# Design review: a minibinder for a TetR-type protein

A tryptophan marks one end of the binding site on this target, an HTH tetR-type domain-containing protein from Actinomycetota. The 82-residue binder rests its tail there, while its two helices cover a hydrophobic surface bordered by charged residues. All structures and binding outcomes here are computed rather than measured.

Target sequence: MAVQSGVYRGATAAERATERRSRLLEAGLTVWADPAIRTTMTAVCAEAGLSERYFYESFSGLDALLEAVLNRIAAEIEEISRAAADAAGNDPEVRMRASISAFVRLLVEDPRKGRVAIVESVAVPELRRRRTELLRHLAHESAIDVRSWIGGSGRSRIADETSGLLFIGGMAELVTAWLDGAIEATPEEIVEAACRALRGLYR

Starting binder: GESPAQRAARDFVRRARPLVRELARERRRRRRREGERALSEEEEEEEERELYRALLRQTGGLLISYNLLRYSLAPPGAAAAQ

Predicted starting complex, target first:
Amino acid sequence: MAVQSGVYRGATAAERATERRSRLLEAGLTVWADPAIRTTMTAVCAEAGLSERYFYESFSGLDALLEAVLNRIAAEIEEISRAAADAAGNDPEVRMRASISAFVRLLVEDPRKGRVAIVESVAVPELRRRRTELLRHLAHESAIDVRSWIGGSGRSRIADETSGLLFIGGMAELVTAWLDGAIEATPEEIVEAACRALRGLYR
Amino acid sequence: GESPAQRAARDFVRRARPLVRELARERRRRRRREGERALSEEEEEEEERELYRALLRQTGGLLISYNLLRYSLAPPGAAAAQ
């Protein structure tokens, strides 16, 4: 976003296009996070202060924008969690807590990200099976990663997959309940709950 | 390069889209069996887009929680290597 002022006489066409794409992503996040607004291309363009012509400069349609919003949230969590863990040093417990603390802080600082990416407002019952299939896939991938990083260490492959199911599904449900106000927990209590779960599942 | 989180999101999308198409086909078959009006091609495309957005909303938290698991357990440097 920011560039050296001494190198430029003004923003280039490519830089302006990048800035417009960012504005659309911010607008998409805002619109999608607000349950009072139907998520439409028109609403996003109005929020961004941009025409639909400029929308198509960056995105082929509303679905592409919403995918990009989720991708950006995922990348941001990756960056802040990794950076926090790396700054915490080499102690696995301290790294784990730092990563989770950074995640929870992000949700406190920008609830839109939790509302879009985590909080489920209305379920389509026919999608429940599909959600479960995606959860199982992510749990399987997590087991591969965990075993490559910390070994089996007496845990069976099935135990690592079921631990992934428990944490991924359980954490999504915990954060949903927390952000909906169904659970009156402090951010610190959420961090502790997640840390306790990971510790119990992976030691 | 594509970060590990971007790769996970792309793979997630690739898996989600066929599941939505499958559901759209199930609904089409159910409408025919039950004697309901067939949707136009445009109406079917819009239904599929709405189902996809609903699936993203119901599963985004799973993707985020998966990434949280990874970065909470990854040893020093593991995530950066990808």

Each mutant is built on, and compared with, the best design so far, called the working design.

## Around target R131 and the flanking helix

The first mutant combines V13F and G61D. Binder V13, in helix 1, touches target E67; G61, in helix 2, shares a backbone hydrogen bond with target A117. Together, the replacements increase predicted affinity, and both enter the working design. F13 additionally reaches target L70, while D61 keeps the backbone bond and forms a salt bridge with target R131. Either gain could be responsible.

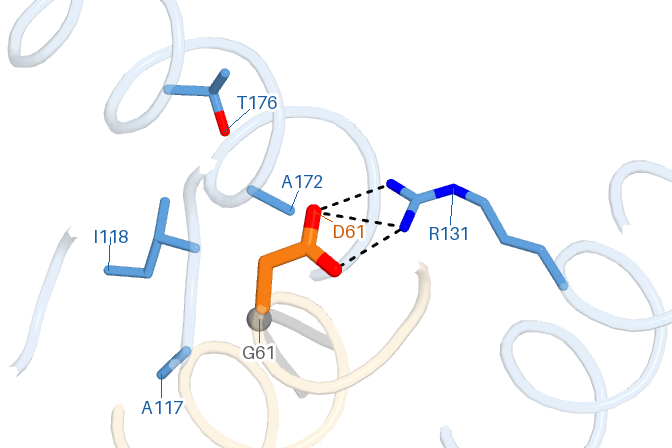
G61D near target A117, R131 and A172, with the old side chain gray, the new one orange and target residues blue. Here and below, any dashes link polar atoms that lie close in one sampled model; the discussion ignores those that don't recur across predictions.

Next come L19W, E26A and D61Y. Binder L19 lies against target R130, E133 and L134, E26 pairs with target R129 and R130, and D61 with target R131. The set is expected to lower affinity sharply. W19 touches only target R130, and the salt bridges from 26 and 61 disappear, losses that apparently outweigh Y61's new packing against target F103 and V175.

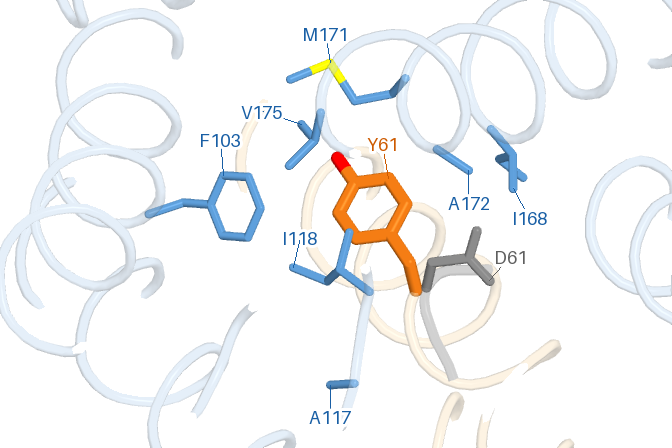
D61Y among target F103, A117, A172 and V175.

## Helix 2 and the tail

Y66F, P75E and P76D replace a tyrosine hydrogen-bonded to target D145 and tail prolines resting on target W149 and R95, respectively. With these, predicted affinity falls steeply. No reliable binding arrangement emerges, so contacts cannot distinguish the missing hydroxyl from a more flexible, acidic tail as the cause.

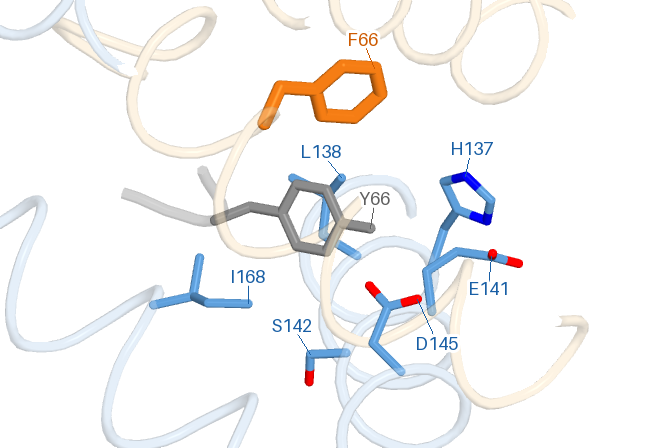
Y66F, overlaid on the earlier design's pose, near target L138, S142 and D145.

A5P and L62D alter an alanine touching target A74 and E78 and a leucine nestled among target R131, L135 and I168. The pair greatly decreases predicted affinity, and the binder's placement becomes uncertain. Burying a carboxylate among hydrophobic groups is plausibly costly, though proline could also disturb helix 1.

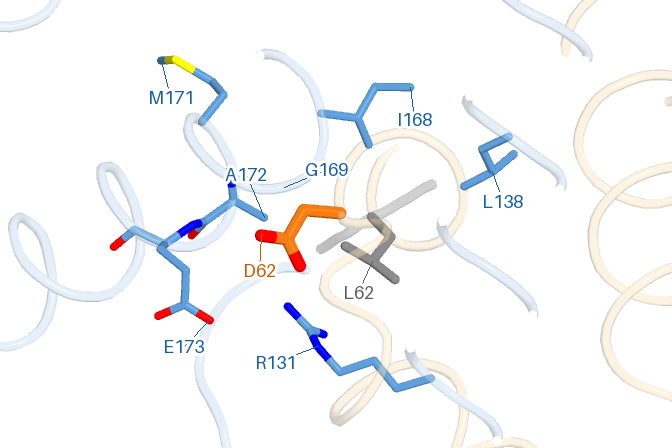
L62D, overlaid on the earlier design's pose, near target R131, I168 and A172.

Another mutant carries S65I, Y66R and A80R. Binder S65 hydrogen-bonds to the target's A172 backbone and Y66 to its D145, while A80 grazes its R82. These replacements are expected to leave affinity roughly intact. I65 trades its hydrogen bond for packing against target F167 and M171; R66 packs less but pairs with target D145. R80 meets both an attractive target D86 and a repulsive R82. Gains and losses seem to cancel, and none of the three is kept.

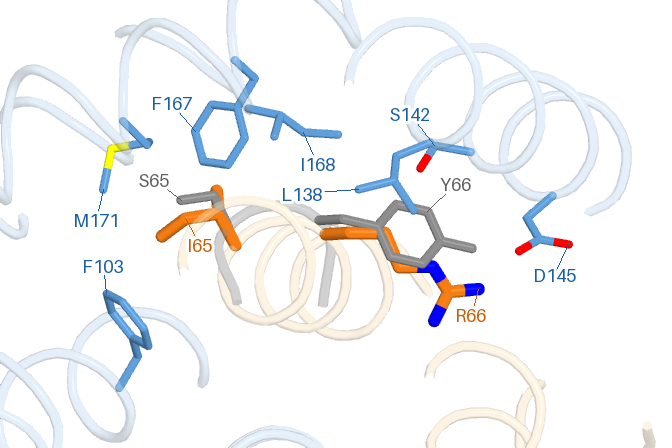
Y66R and S65I beside target L138, D145, F167 and M171.

S3Y removes a serine hydrogen-bonded to target E78, while L62D again replaces the leucine beside target L135 and I168. With this pair, modelled affinity drops far, leaving no dependable pose. Two similar results with different partners suggest that aspartate at binder position 62 is the problem.

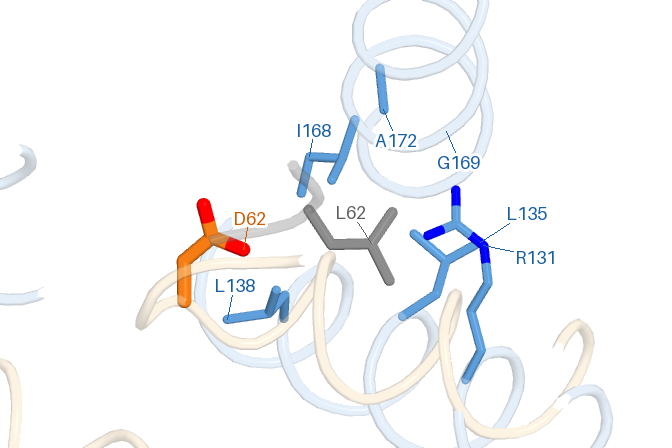
L62D, superimposed on the earlier design's pose, near target R131, L135 and I168.

## The target helices from E126 to D145

R30A, L55I and P75A affect, in order, a salt bridge to target E126, packing against target L127, R130 and L134, and contact with target W149. The combination strongly decreases predicted affinity. The complex is too uncertain to explain why, although β-branched isoleucine generally suits a helix less well than leucine.

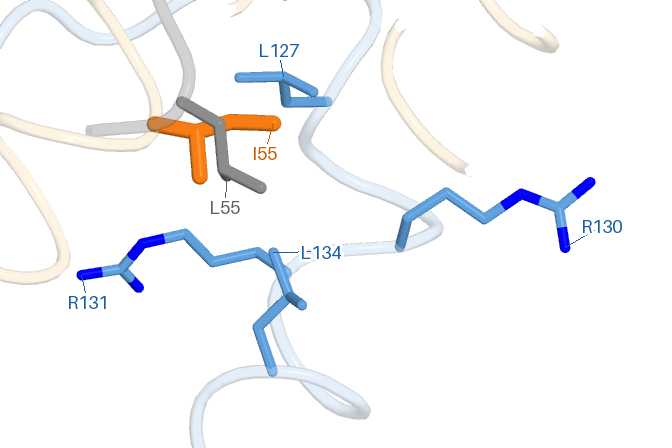
L55I beside target L127, R130, R131 and L134.

L19F, E22I and Y66I replace the leucine spanning target R130, E133 and L134, a glutamate paired with target R130, and the tyrosine bonded to target D145. They are expected to lower affinity severely. F19 retains only target R130, I22 has no steady partner, and I66 retains only target L138. Thinner packing and lost polar bonds probably both contribute.

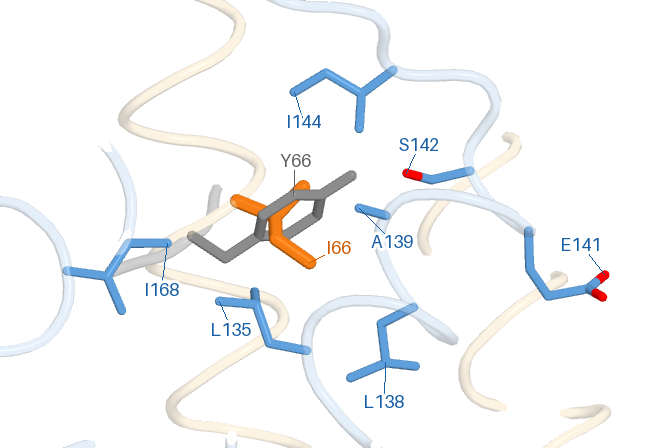
Y66I near target L138, E141, S142 and I168.

L23A shortens a leucine touching target E126, L127 and R130, and S65A removes the hydroxyl bonded to target A172. With both, predicted affinity stays about where it was, and the working design is unchanged. A23 loses target L127, but binder L51 picks it up, perhaps compensating. A65 still touches target I168, so the serine's hydrogen bond looks dispensable.

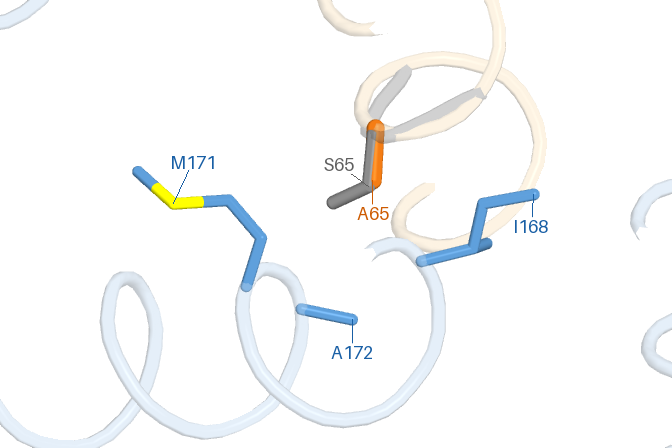
S65A beside target I168, M171 and A172.

## The hydrophobic patch and target W149

S72Y, A74M and P75M enlarge a serine lying against target I100 and two tail residues on target W149. The changes markedly decrease computed affinity, and the binder finds no convincing position. Crowding at the end of helix 2 is one possible cause, and loss of the rigid proline another.

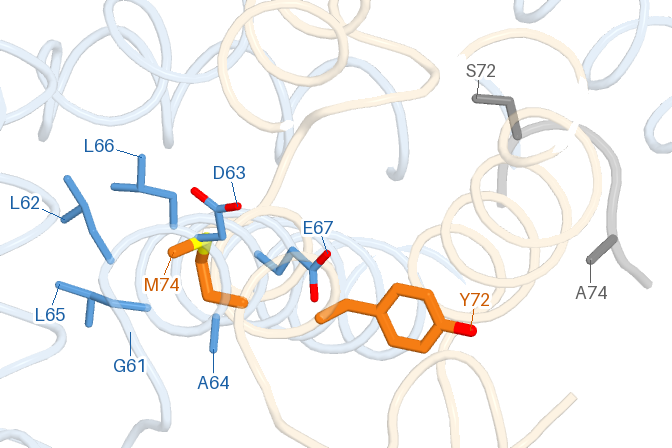
S72Y and A74M, overlaid on the earlier design's pose, with target L62, D63, L66 and E67.

D61G, L68A and P76F come next. Binder D61 pairs with target R131, L68 sits among target I100, F103, F167 and M171, and P76 touches target R95. The trio is expected to leave affinity essentially intact, and is not adopted. G61 only brushes the target and A68 keeps just target F103. However, F76 reaches target M96, binder N67 meets target A74 and I77, and binder E22 pairs with target R129, possibly offsetting those losses.

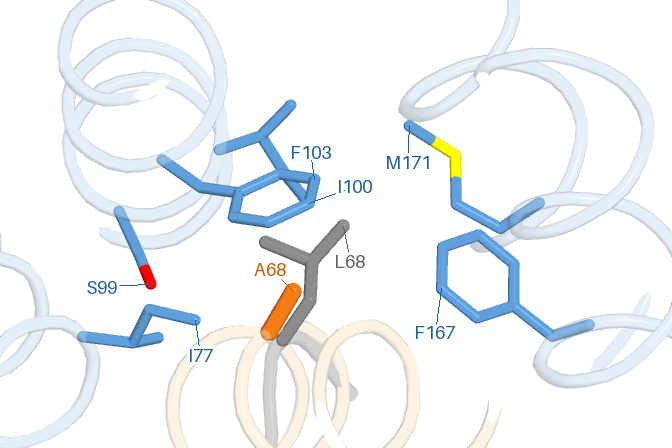
L68A among target I100, F103, F167 and M171.

P4E, Y52D and L68V change a proline skimming target E78, a tyrosine lying on target D63 and hydrogen-bonded to target E67, and the same leucine in the hydrophobic patch. With these, predicted affinity falls a long way. V68 keeps target F103 and F167, while E4 and D52 approach target E141 and D63, respectively. Since alanine at 68 is tolerated in the previous mutant, charge repulsion and the lost tyrosine are likelier causes than valine's size.

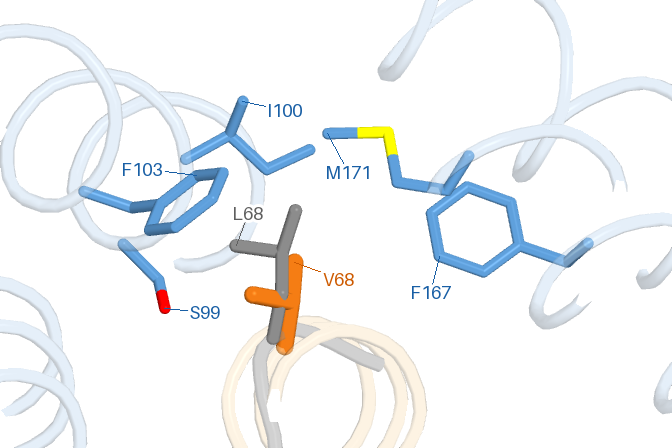
L68V among target I100, F103, F167 and M171.

## Helix 1 and the tail

A9Y, R15S and P75L replace an alanine against target N71, an arginine hydrogen-bonded to target H137, and the proline on target W149. Together they greatly decrease predicted affinity, with no trustworthy contacts to inspect. Every mutant lacking binder P75 behaves this way, suggesting that it helps position the tail, although it is never replaced alone.

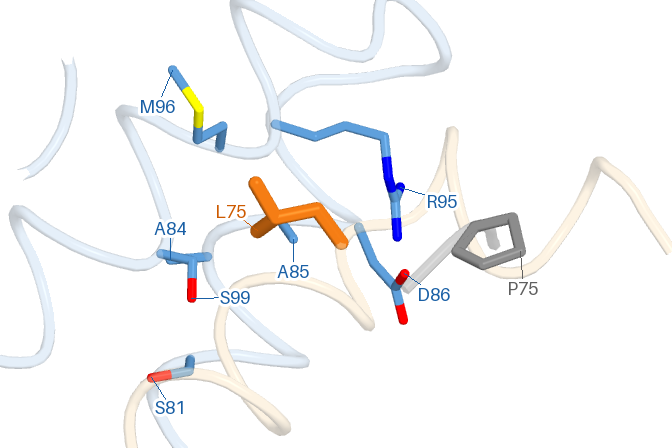
P75L, overlaid on the earlier design's pose, with target S81, R95, M96 and S99.

A9Q, L19D and A78I alter residues touching, respectively, target N71, the target patch of R130, E133 and L134, and target W149. The set is expected to lower affinity. Q9 makes only glancing contact and I78 stays on the tryptophan. D19 forms a salt bridge with target R130 but, like both aromatics tried there, loses target E133 and L134, hinting that leucine's shape matters.

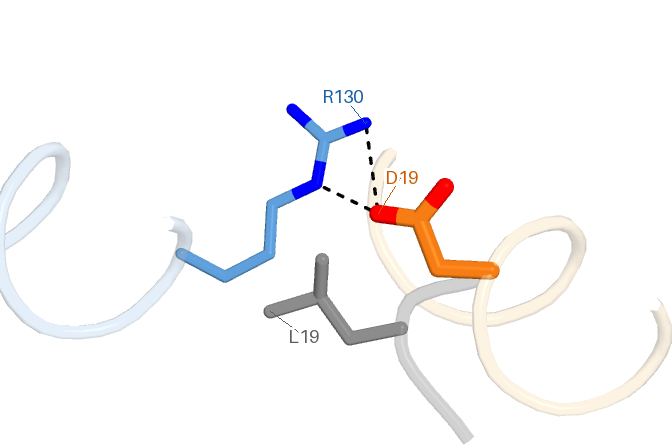
L19D beside target R130, with the old binder laid onto the new pose.

## The rim from target E78 to I100

S72L, P76W and A79L add bulk at the serine against target I100, the proline on target R95, and an alanine without a steady partner. With these, computed affinity falls sharply, and no credible pose remains. Leucine and tyrosine at binder position 72 both accompany large losses, consistent with limited room there, though the tail replacements could also be responsible.

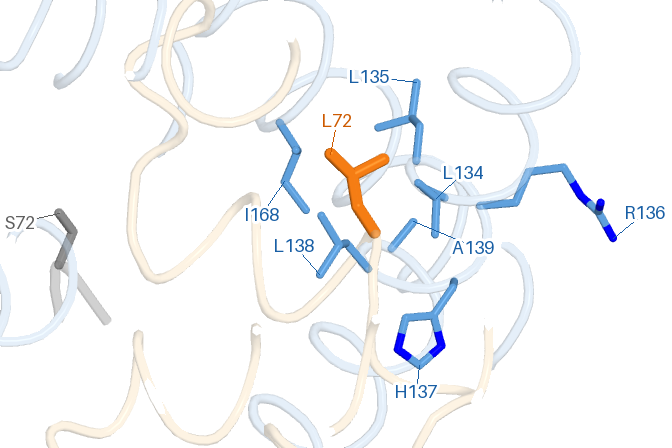
S72L, overlaid on the earlier design's pose, with target L134, L135, H137 and L138.

Q6E, Y71I and A78L replace a glutamine touching target N71, a tyrosine hydrogen-bonded to target E78, and an alanine on target W149. The combination increases predicted affinity and is carried forward. E6 and L78 keep their predecessors' partners, while I71 packs against target E78, S81 and R82. Binder R70 switches its salt bridge from target D145 to E78. This rearrangement or a larger hydrophobic group on the tryptophan may help, but no replacement is isolated.

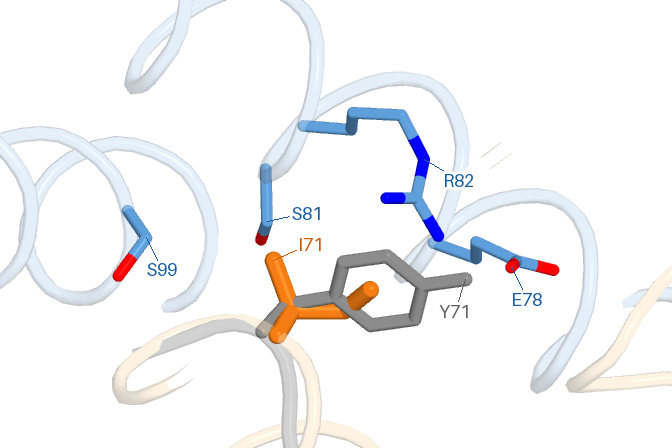
Y71I beside target E78, S81, R82 and S99.

## The whole interface

The best design overall carries Q6E, V13F, G61D, Y71I and A78L, and is predicted to bind more strongly than the start through a confidently modelled interface.

Final binder: GESPAERAARDFFRRARPLVRELARERRRRRRREGERALSEEEEEEEERELYRALLRQTGDLLISYNLLRISLAPPGLAAAQ

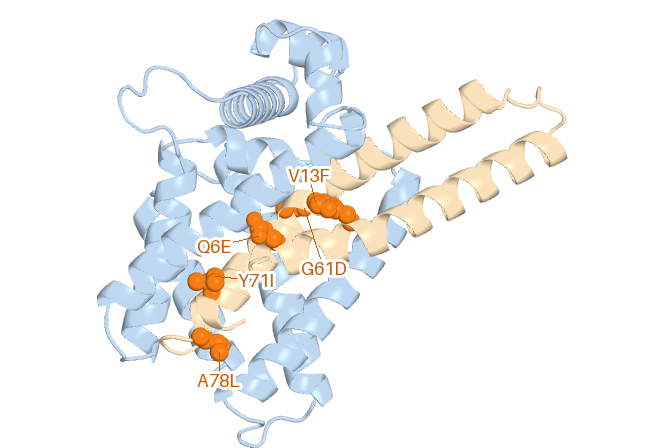
The final complex, with the target pale blue, the binder pale orange and side chains that differ from the start as orange spheres.

The predictions favor binder leucines at 19, against target L134, and at 62, against target L135 and I168. They also favor a side chain at 66 that can bond to target D145, such as tyrosine or arginine, a small residue at 72, and proline at 75 on target W149. Hydrophobic residues at 13, 71 and 78 and acidic ones at 6 and 61 accompany the gains, while 23, 65 and 68 tolerate alanine in the combinations tried.

The predictions disfavor aspartate at binder position 62, acids beside target D63 or E141, and removal of helix 1's salt bridges to target E126, R129 and R130. Because every mutant combines replacements, each of these preferences remains an inference.